Student: The target is a histidine phosphatase family protein from Caldilineaceae.

Target sequence: MQLYLIRHAHTQAHTDVDAAAWTLSERGRQQALALAQAAFWPHVDRIVLSREAKTRLTIEPVLAKFKLPIVTDGRFDELHRGGWIADYSAHVAQAFAAPQTPAGAWESAADARQRFVSGIDALIDTYPHETIALVGHGLTLSLYRAHLLGQPTVKLADWQNLPFAAVALVEPQTHQLLSDFRAVG

Starting minibinder: MKLELTKEELQKLEEAIAMVAALEAIKEGKAKPKLTNSDVLADYNPEDHEEQMKLYSKYEKFLKSL

Folding the sequences together gives this model.
Amino acid sequence: MQLYLIRHAHTQAHTDVDAAAWTLSERGRQQALALAQAAFWPHVDRIVLSREAKTRLTIEPVLAKFKLPIVTDGRFDELHRGGWIADYSAHVAQAFAAPQTPAGAWESAADARQRFVSGIDALIDTYPHETIALVGHGLTLSLYRAHLLGQPTVKLADWQNLPFAAVALVEPQTHQLLSDFRAVG
Amino acid sequence: MKLELTKEELQKLEEAIAMVAALEAIKEGKAKPKLTNSDVLADYNPEDHEEQMKLYSKYEKFLKSL
């Protein structure tokens, strides 16, 4: 199985709905259009999404060009967050530095990584010969990247520098990052 | 005082205005109860944030000059 990992495009906050239902910003729509021009899409057999609307919205222009089957799996949802955070970058650094310990009301980094890896293992078992494009989220993709590289914790800068609609290519059964995350366009 | 922005700068200012308004609504309890500032800040990028806040500061100064 070859796996393209894609961070969802930039979103627009809406205070009258849950964050899982947020839509793309104008910049995010431009990113989704650019993503649809990538040369790898003709080689993709299946799209995998989290349950969050932004992941589907990121590939909507792709679906206009290609008929691809879609699988939705909550194991690829973003790291579950809660509470008011006074310093977001410092809180993320805390979560990454102590992965077994929930940072306040947040899901622990180890739990988020474990459910993401479990989802990938299920994809390997079900679709061992497919090329899959998976649209996920910044914190969980950073955790999975660190896992593939044998890093015990995520480097904060690697999360901070992960572009929207960035694409990586991985071979998960061999724990190989074949091409690191790179912005489209 | 004039506020002259490129198309790209205007887009980033609009993002900053929306972000600040959302964070204030959450803090004041005017947003949906499950929302936290973590949700708004999950799309954080440090280079975007720095430029967004610089443009937002120019915008606030412009508004005060009216």
């Amino acid at each position: 199985m070859q796996l393209y990992l894609i961070r969802h495009a930039h979103t627009q906050a809406h205070t009258d709905v849950d964050a899982a239902a947020w839509t793309l910003s104008e910049r995010g729509r431009q990113q989704a259009l650019a993503l649809a021009q990538a040369a790898f899409w003709p080689h993709v057999d299946r799209i995998v999404l989290s349950r969050e609307a932004k992941t589907r919205l990121t590939i909507e222009p792709v679906l206009a060009k290609f008929k691809l089957p879609i699988v939705t799996d909550g194991r690829f949802d973003e790291l579950h967050r809660g509470g008011w955070i006074a310093d977001y970058s410092a809180h993320v650094a805390q979560a990454f530095a102590a992965p077994q310990t929930p940072a306040g009301a947040w899901e622990s980094a180890a739990d988020a990584r474990q459910r993401f890896v479990s989802g990938i293992d299920a994809l390997i078992d079900t679709y061992p010969h497919e090329t899959i494009a998976l649209v996920g989220h910044g914190l969980t993709l950073s955790l999975y990247r660190a896992h593939l590289l044998g890093q015990p914790t995520v480097k904060l800068a690697d999360w901070q520098n992960l572009p929207f609609a960035a694409v990586a290519l991985v071979e998960p059964q061999t724990h190989q990052l074949l091409s690191d995350f790179r912005a489209v366009g | 005082m004039k506020l002259e922005l490129t198309k790209e700068e205007l887009q980033k200012l609009e993002e900053a205005i929306a972000m600040v308004a959302a964070l204030e609504a959450i803090k004041e309890g005017k947003a949906k109860p499950k929302l936290t500032n973590s949700d708004v800040l999950a799309d954080y990028n440090p280079e975007d944030h720095e430029e967004q806040m610089k443009l937002y500061s120019k915008y606030e100064k412009f508004l005060k000059s009216l």

Structures and binding outcomes alike come from computed models rather than measurements.

In the first round, is Gln11Ala/Lys27Trp/Ser38Asn predicted to be the better binder?

Tutor: No, it is predicted to be far worse. Originally, binder Gln11, Lys27 and Ser38 rest against target Arg27, Trp84 and Arg81, respectively. The variant cannot be placed reliably, so the cause is unclear. The starting sequence remains the working design.

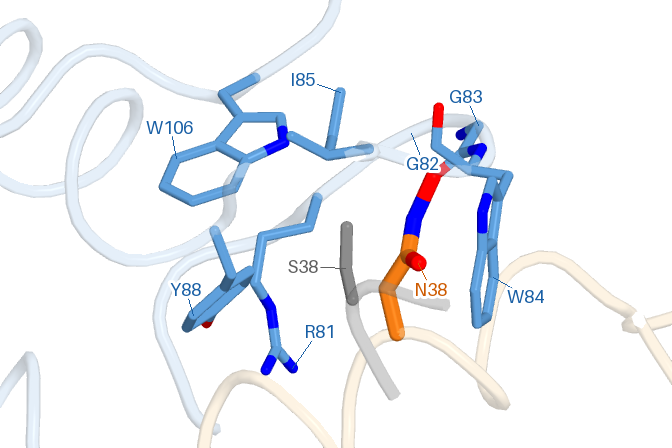
Ser38Asn near target Arg81, Trp84 and Trp106, with the old side chain gray, the new one orange and target residues blue. Here and below, any dashes link polar atoms that lie close in one sampled model; the text follows the consensus of the predictions, so the two can differ.

Student: Will the target be bound less tightly after Lys32Ser/Leu35Phe/Asp43Glu?

Tutor: Yes, less tightly in the prediction. In the binder's loops, Ser32 keeps the backbone hydrogen bond to target Thr15 but loses Asp16, while Phe35 adds target Val17. Glu43 gains a salt bridge with target Lys54 but leaves Phe164. These mixed changes don't explain the decline.

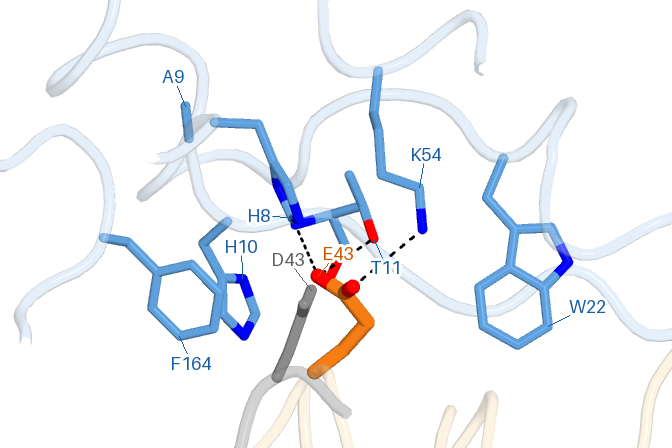
Asp43Glu beside target His10, Thr11, Lys54 and Phe164.

Student: How does Ile26Ala/Lys32Tyr/Asp39Ser rank against the working design?

Tutor: Below it in predicted binding. Binder Ala26 no longer reaches target Trp84, Tyr32 loses the backbone bond to target Thr15, and Ser39 only grazes target Ala19 and Trp22. Any of these losses could contribute.

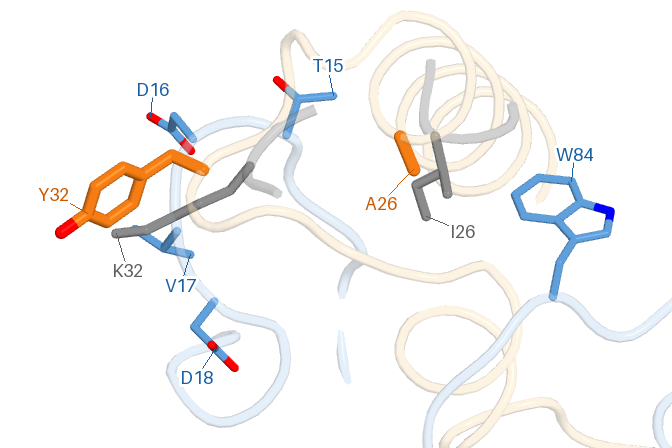
Lys32Tyr and Ile26Ala with target Thr15, Asp16, Val17 and Trp84.

Student: Is Lys32Asn/Leu35Ile/Ser38Asp favourable for binding?

Tutor: No, it is predicted to be unfavourable. Binder Asp38 adds hydrogen bonds to target Gly82 and Trp106. However, Asn32 loses target Asp18, and Ile35 trades target Asp18 and Ala19 for Val17. Isoleucine branches closer to the backbone and may fit here less well than leucine.

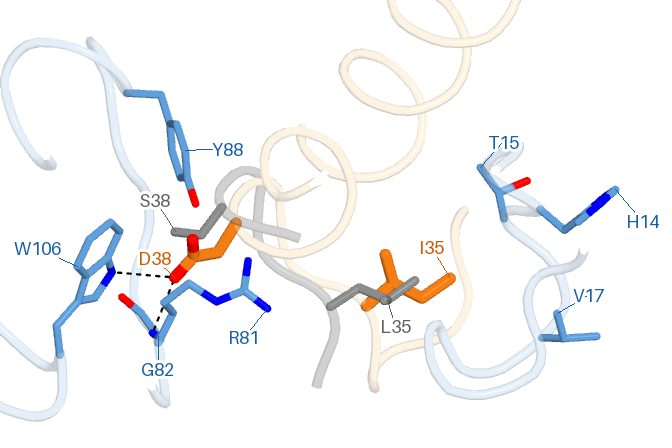
Ser38Asp and Leu35Ile near target Thr15, Val17, Gly82 and Trp106.

Student: Which way does affinity move with Lys34Pro/Asp39Asn?

Tutor: Sharply downward in the prediction, with no dependable placement. Binder Lys34 brushed target Asp18, and Asp39 lay against target Ala19 and Trp22. Proline restricts the loop's backbone and asparagine removes a charge, and either might matter.

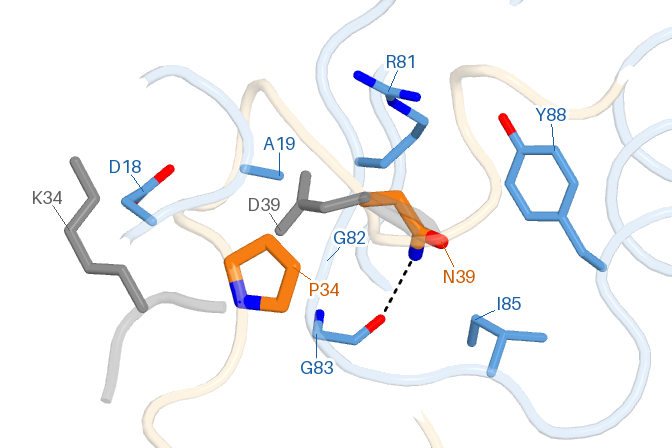
Asp39Asn and Lys34Pro with target Asp18, Ala19 and Arg81.

Student: Is Ala42Leu/Asp43Ile predicted to bind better?

Tutor: No, far worse, and its modelled position is uncertain. Binder Asp43 hydrogen-bonded to target Thr11, which an isoleucine side chain cannot do. Binder Ala42 sat close to target Arg7, Arg81 and Tyr88, where leucine may be too bulky.

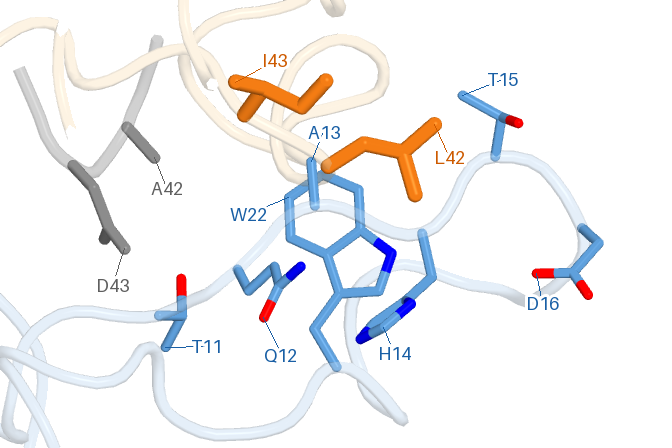
Asp43Ile and Ala42Leu, laid onto the earlier design's pose, near target Thr11, Thr15 and Trp22.

Student: Does Gln11Glu/Lys32Asn/Asp48Tyr loosen binding?

Tutor: No, it is predicted to tighten it, and this becomes the working design. On the binder's third helix, Tyr48 lies against target Arg27, replacing a salt bridge, while Glu11 leaves that arginine. Asn32 keeps the backbone bond to target Thr15, and binder Asp43 gains a salt bridge with target Arg7. An aromatic face can suit arginine's flat, charged group, but Tyr48's share is not isolated.

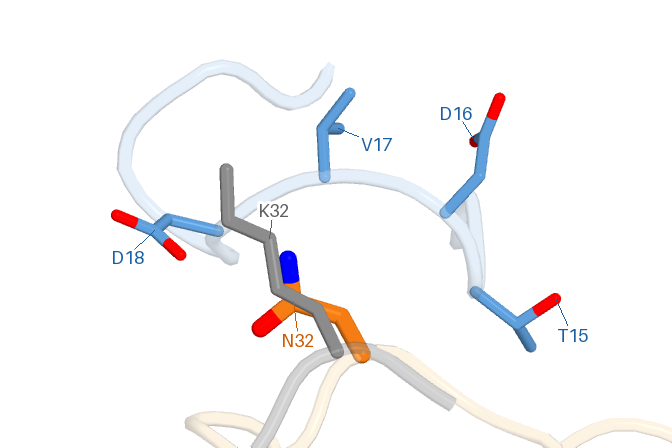
Lys32Asn alongside target Thr15, Asp16, Val17 and Asp18.

Student: Where does Glu8Leu/Asn37Gln rank?

Tutor: Far below the working design in predicted binding. Binder Leu8 newly touches target Arg27, while Gln37 retains asparagine's contact with target Trp84 and bond to the Ile85 backbone. Removing an acid near Arg27 may hurt, and the binder's loop loses contacts with target Thr15, Asp18 and Gly82.

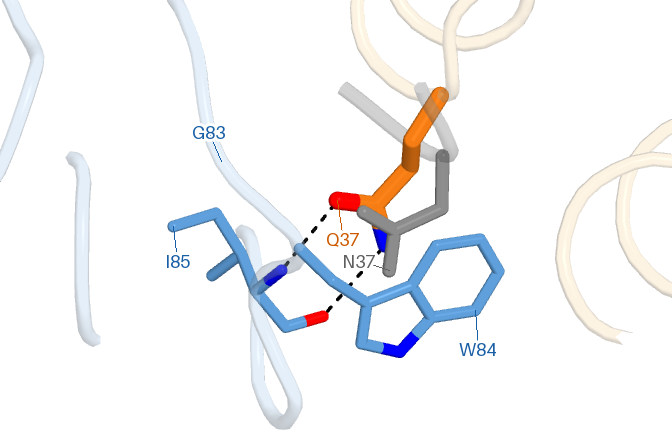
Asn37Gln next to target Gly83, Trp84 and Ile85.

Student: Is Val20Ile/Asn37Gln/Pro46Lys a favourable change?

Tutor: Yes, it is predicted favourable, and all three substitutions carry forward. Binder Lys46 adds a backbone hydrogen bond with target Gln160, plausibly because lysine has the backbone NH that proline lacks. Binder position 20 stays off the interface, and Gln37 keeps its partners. Since Gln37 appears here too, Glu8Leu is the likelier cause of the previous drop.

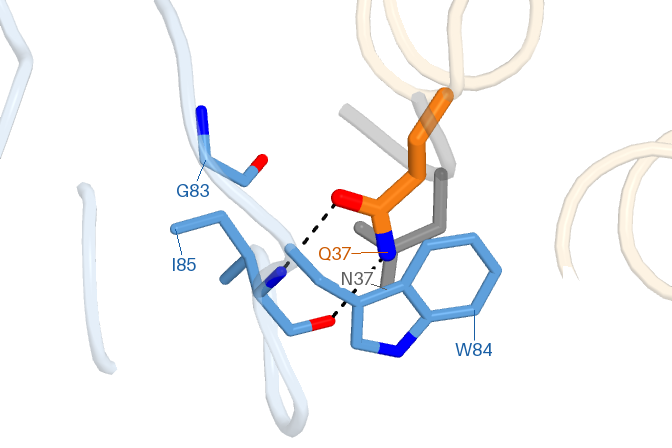
Asn37Gln with target Gly83, Trp84 and Ile85.

Student: What happens to affinity with Glu15His/Met19Trp/Lys46Thr?

Tutor: It is predicted to fall steeply. On the binder's first helix, His15 hydrogen-bonds to target His10 and Thr11 but gives up the salt bridge with Arg27. Trp19, like methionine, only skims target Ala13. Thr46 loses the bond with target Gln160, so having a backbone NH is apparently not enough.

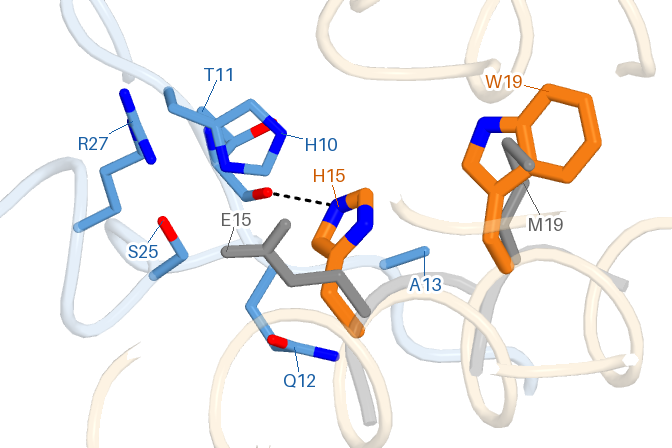
Glu15His and Met19Trp near target His10, Thr11, Ala13 and Arg27.

Student: Is Lys12Trp/Glu15Trp/Leu41Trp expected to be the better binder?

Tutor: No, it is expected to be worse. Binder Trp12 removes a positive charge beside target Arg27, but Trp15 forfeits the salt bridge there, though it reaches target Thr11 and Gln12. Trp41 finds only leucine's partner, target Tyr88. Binder Asp43 also loses a salt bridge with target Lys54, so the extra bulk may disturb polar contacts.

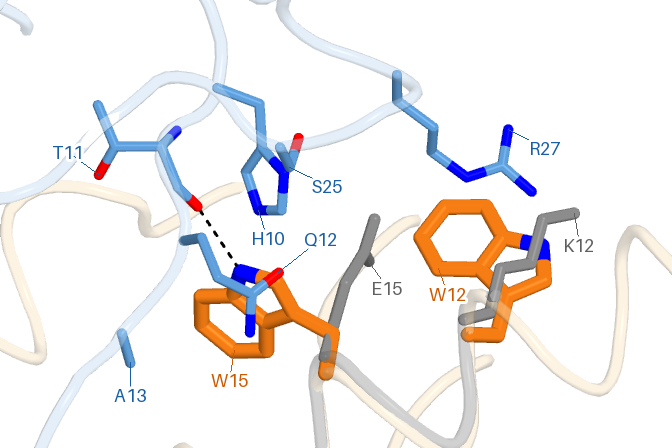
Glu15Trp and Lys12Trp facing target His10, Gln12 and Arg27.

Student: Will Ile26Leu/Asp39Tyr/Gln52Asp weaken binding?

Tutor: Yes, greatly, according to the prediction. Binder Leu26 still meets target Trp84, and Asp52 gains a salt bridge with target Arg27. But Tyr39 leaves target Ala19 and hardly reaches Trp22, and binder Asn32 loses its backbone bond to target Thr15. The large ring may displace that loop.

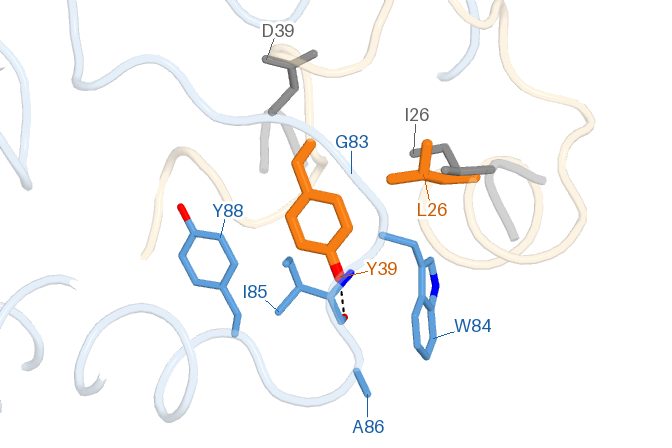
Asp39Tyr and Ile26Leu near target Trp84, Ile85 and Tyr88, with the old binder laid onto the new pose.

Student: How should Ala21Ser/Ala25Val/Tyr48Arg be ranked?

Tutor: Far below the working design in modelled binding. Binder Tyr48 touched target His10, Arg27 and Phe164 and hydrogen-bonded to Gln31. Arg48 keeps only Arg27, a like charge, which probably costs binding. Near target Thr15, binder Ser21 loses a faint contact while Val25 makes a firmer one.

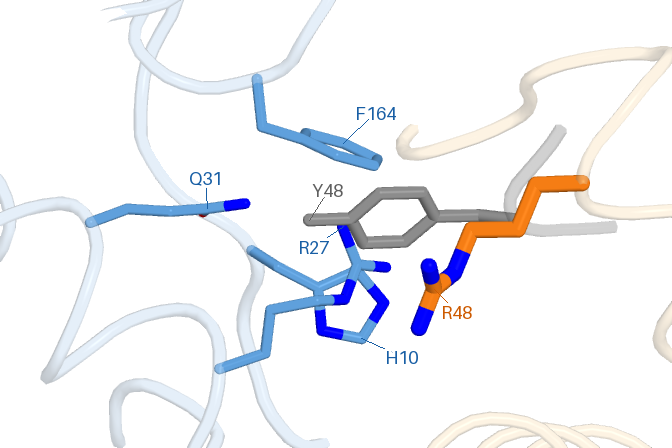
Tyr48Arg among target His10, Arg27, Gln31 and Phe164.

Student: Does Glu11Lys/Lys34His/Leu41Tyr favour binding?

Tutor: No, it is predicted to be strongly unfavourable. Binder Lys11 removes a like-charge pairing with target Glu26, while His34 and Tyr41 keep their target partners, Asp18 and Tyr88. The contacts don't account for the drop.

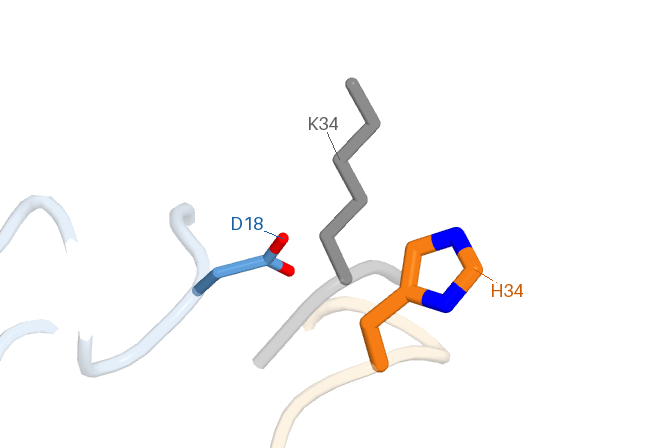
Lys34His beside target Asp18.

Student: In which direction does Lys12Met/Ser38Tyr move affinity?

Tutor: Upward in the prediction, making this the working design. On the binder's second helix, Ser38 touched only target Arg81. Tyr38 also reaches Gly82, Gly83, Ile85, Tyr88 and Trp106, hydrogen-bonding to both glycine backbones and Trp106. It seems to fill a pocket suited to a ring with a polar tip. Binder Met12 removes a like charge near target Arg27, so the credit may be shared. Binder Glu15 swaps its salt bridge for a hydrogen bond to target Ser25.

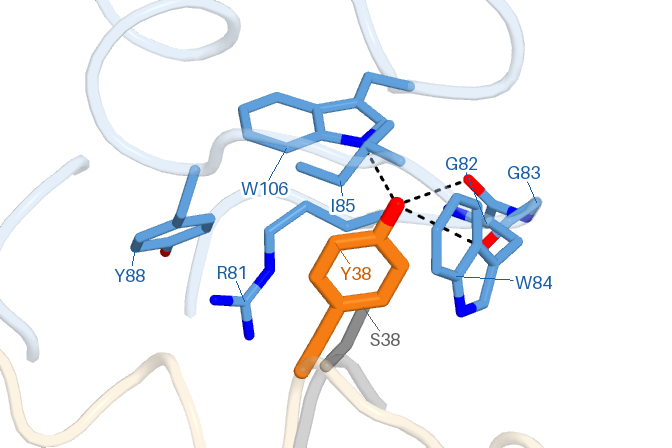
Ser38Tyr among target Arg81, Gly82, Gly83, Ile85, Tyr88 and Trp106.

Student: Is Glu15Tyr/Asn32Tyr/Tyr44Phe predicted to bind better?

Tutor: No, far worse, without a trustworthy docked position. Binder Glu15 bonded to target Ser25, Asn32 to target Thr15 and Asp16, and Tyr44 lay against target Trp159 and Gln160. Tyrosine at binder position 32 earlier coincided with losing the Thr15 bond, making it one suspect.

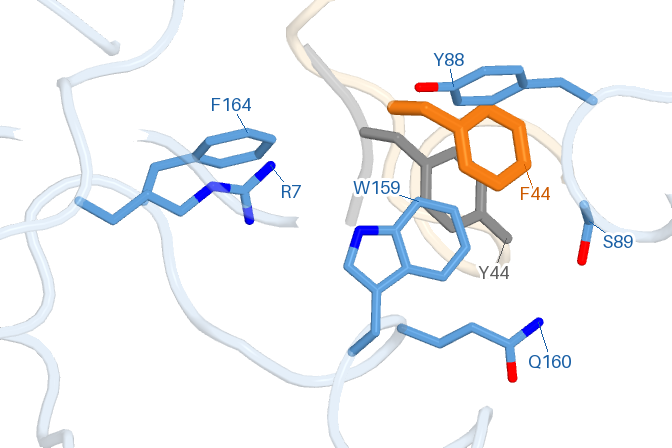
Tyr44Phe near target Arg7, Ser89, Trp159 and Gln160.

Student: Is the target held less tightly after Leu41Tyr/Ala42Gly/Asp43Asn?

Tutor: Yes, far less tightly in the prediction, and no convincing arrangement emerges. Binder Leu41 touched target Tyr88, Ala42's backbone bonded to target Arg7, and Asp43 paired with target Lys54. Asparagine cannot form that salt bridge, and glycine may loosen the helix end.

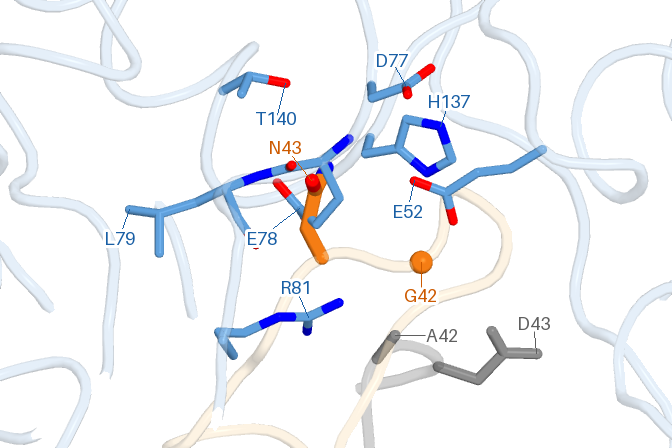
Asp43Asn and Ala42Gly, laid onto the earlier design's pose, near target Glu52, Arg81 and His137.

Student: Which design is best overall?

Tutor: The working design from the Lys12Met/Ser38Tyr round. It has a confidently modelled interface and is predicted to bind far better than the start. It carries Gln11Glu, Lys12Met, Val20Ile, Lys32Asn, Asn37Gln, Ser38Tyr, Pro46Lys and Asp48Tyr.

Final sequence: MKLELTKEELEMLEEAIAMIAALEAIKEGKANPKLTQYDVLADYNKEYHEEQMKLYSKYEKFLKSL

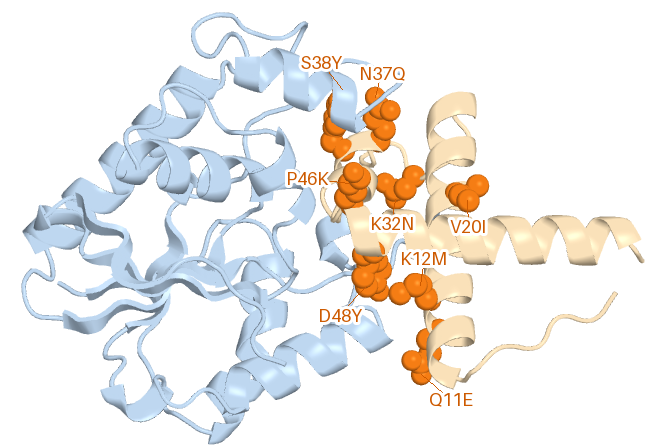
The final complex, with the target pale blue, the binder pale orange and side chains that differ from the start as orange spheres.

Student: What does this target want from a binder?

Tutor: The predictions favour tyrosine at binder position 38, between the target's Arg81–Ile85 loop, Tyr88 and Trp106, and at 48, against target His10, Arg27 and Phe164. They favour a short acid, Asp43, for target Thr11 and Lys54, and Glu15 near target Ser25 and Arg27.

Backbone hydrogen bonds also carry the modelled interface: binder Asn32 to target Thr15, Lys46 to target Gln160, and Ala42 and Tyr44 to target Arg7. Binder Leu35 and Asp39 cover target Ala19 and Trp22, while binder Leu41 meets target Tyr88 and binder Gln37 meets target Trp84.

The predictions discourage positive charge near target Arg27, rings at binder positions 15, 32 and 41, and replacing binder Leu35, Asp39 or Asp43. Every round changes several residues together, so these preferences remain inferences.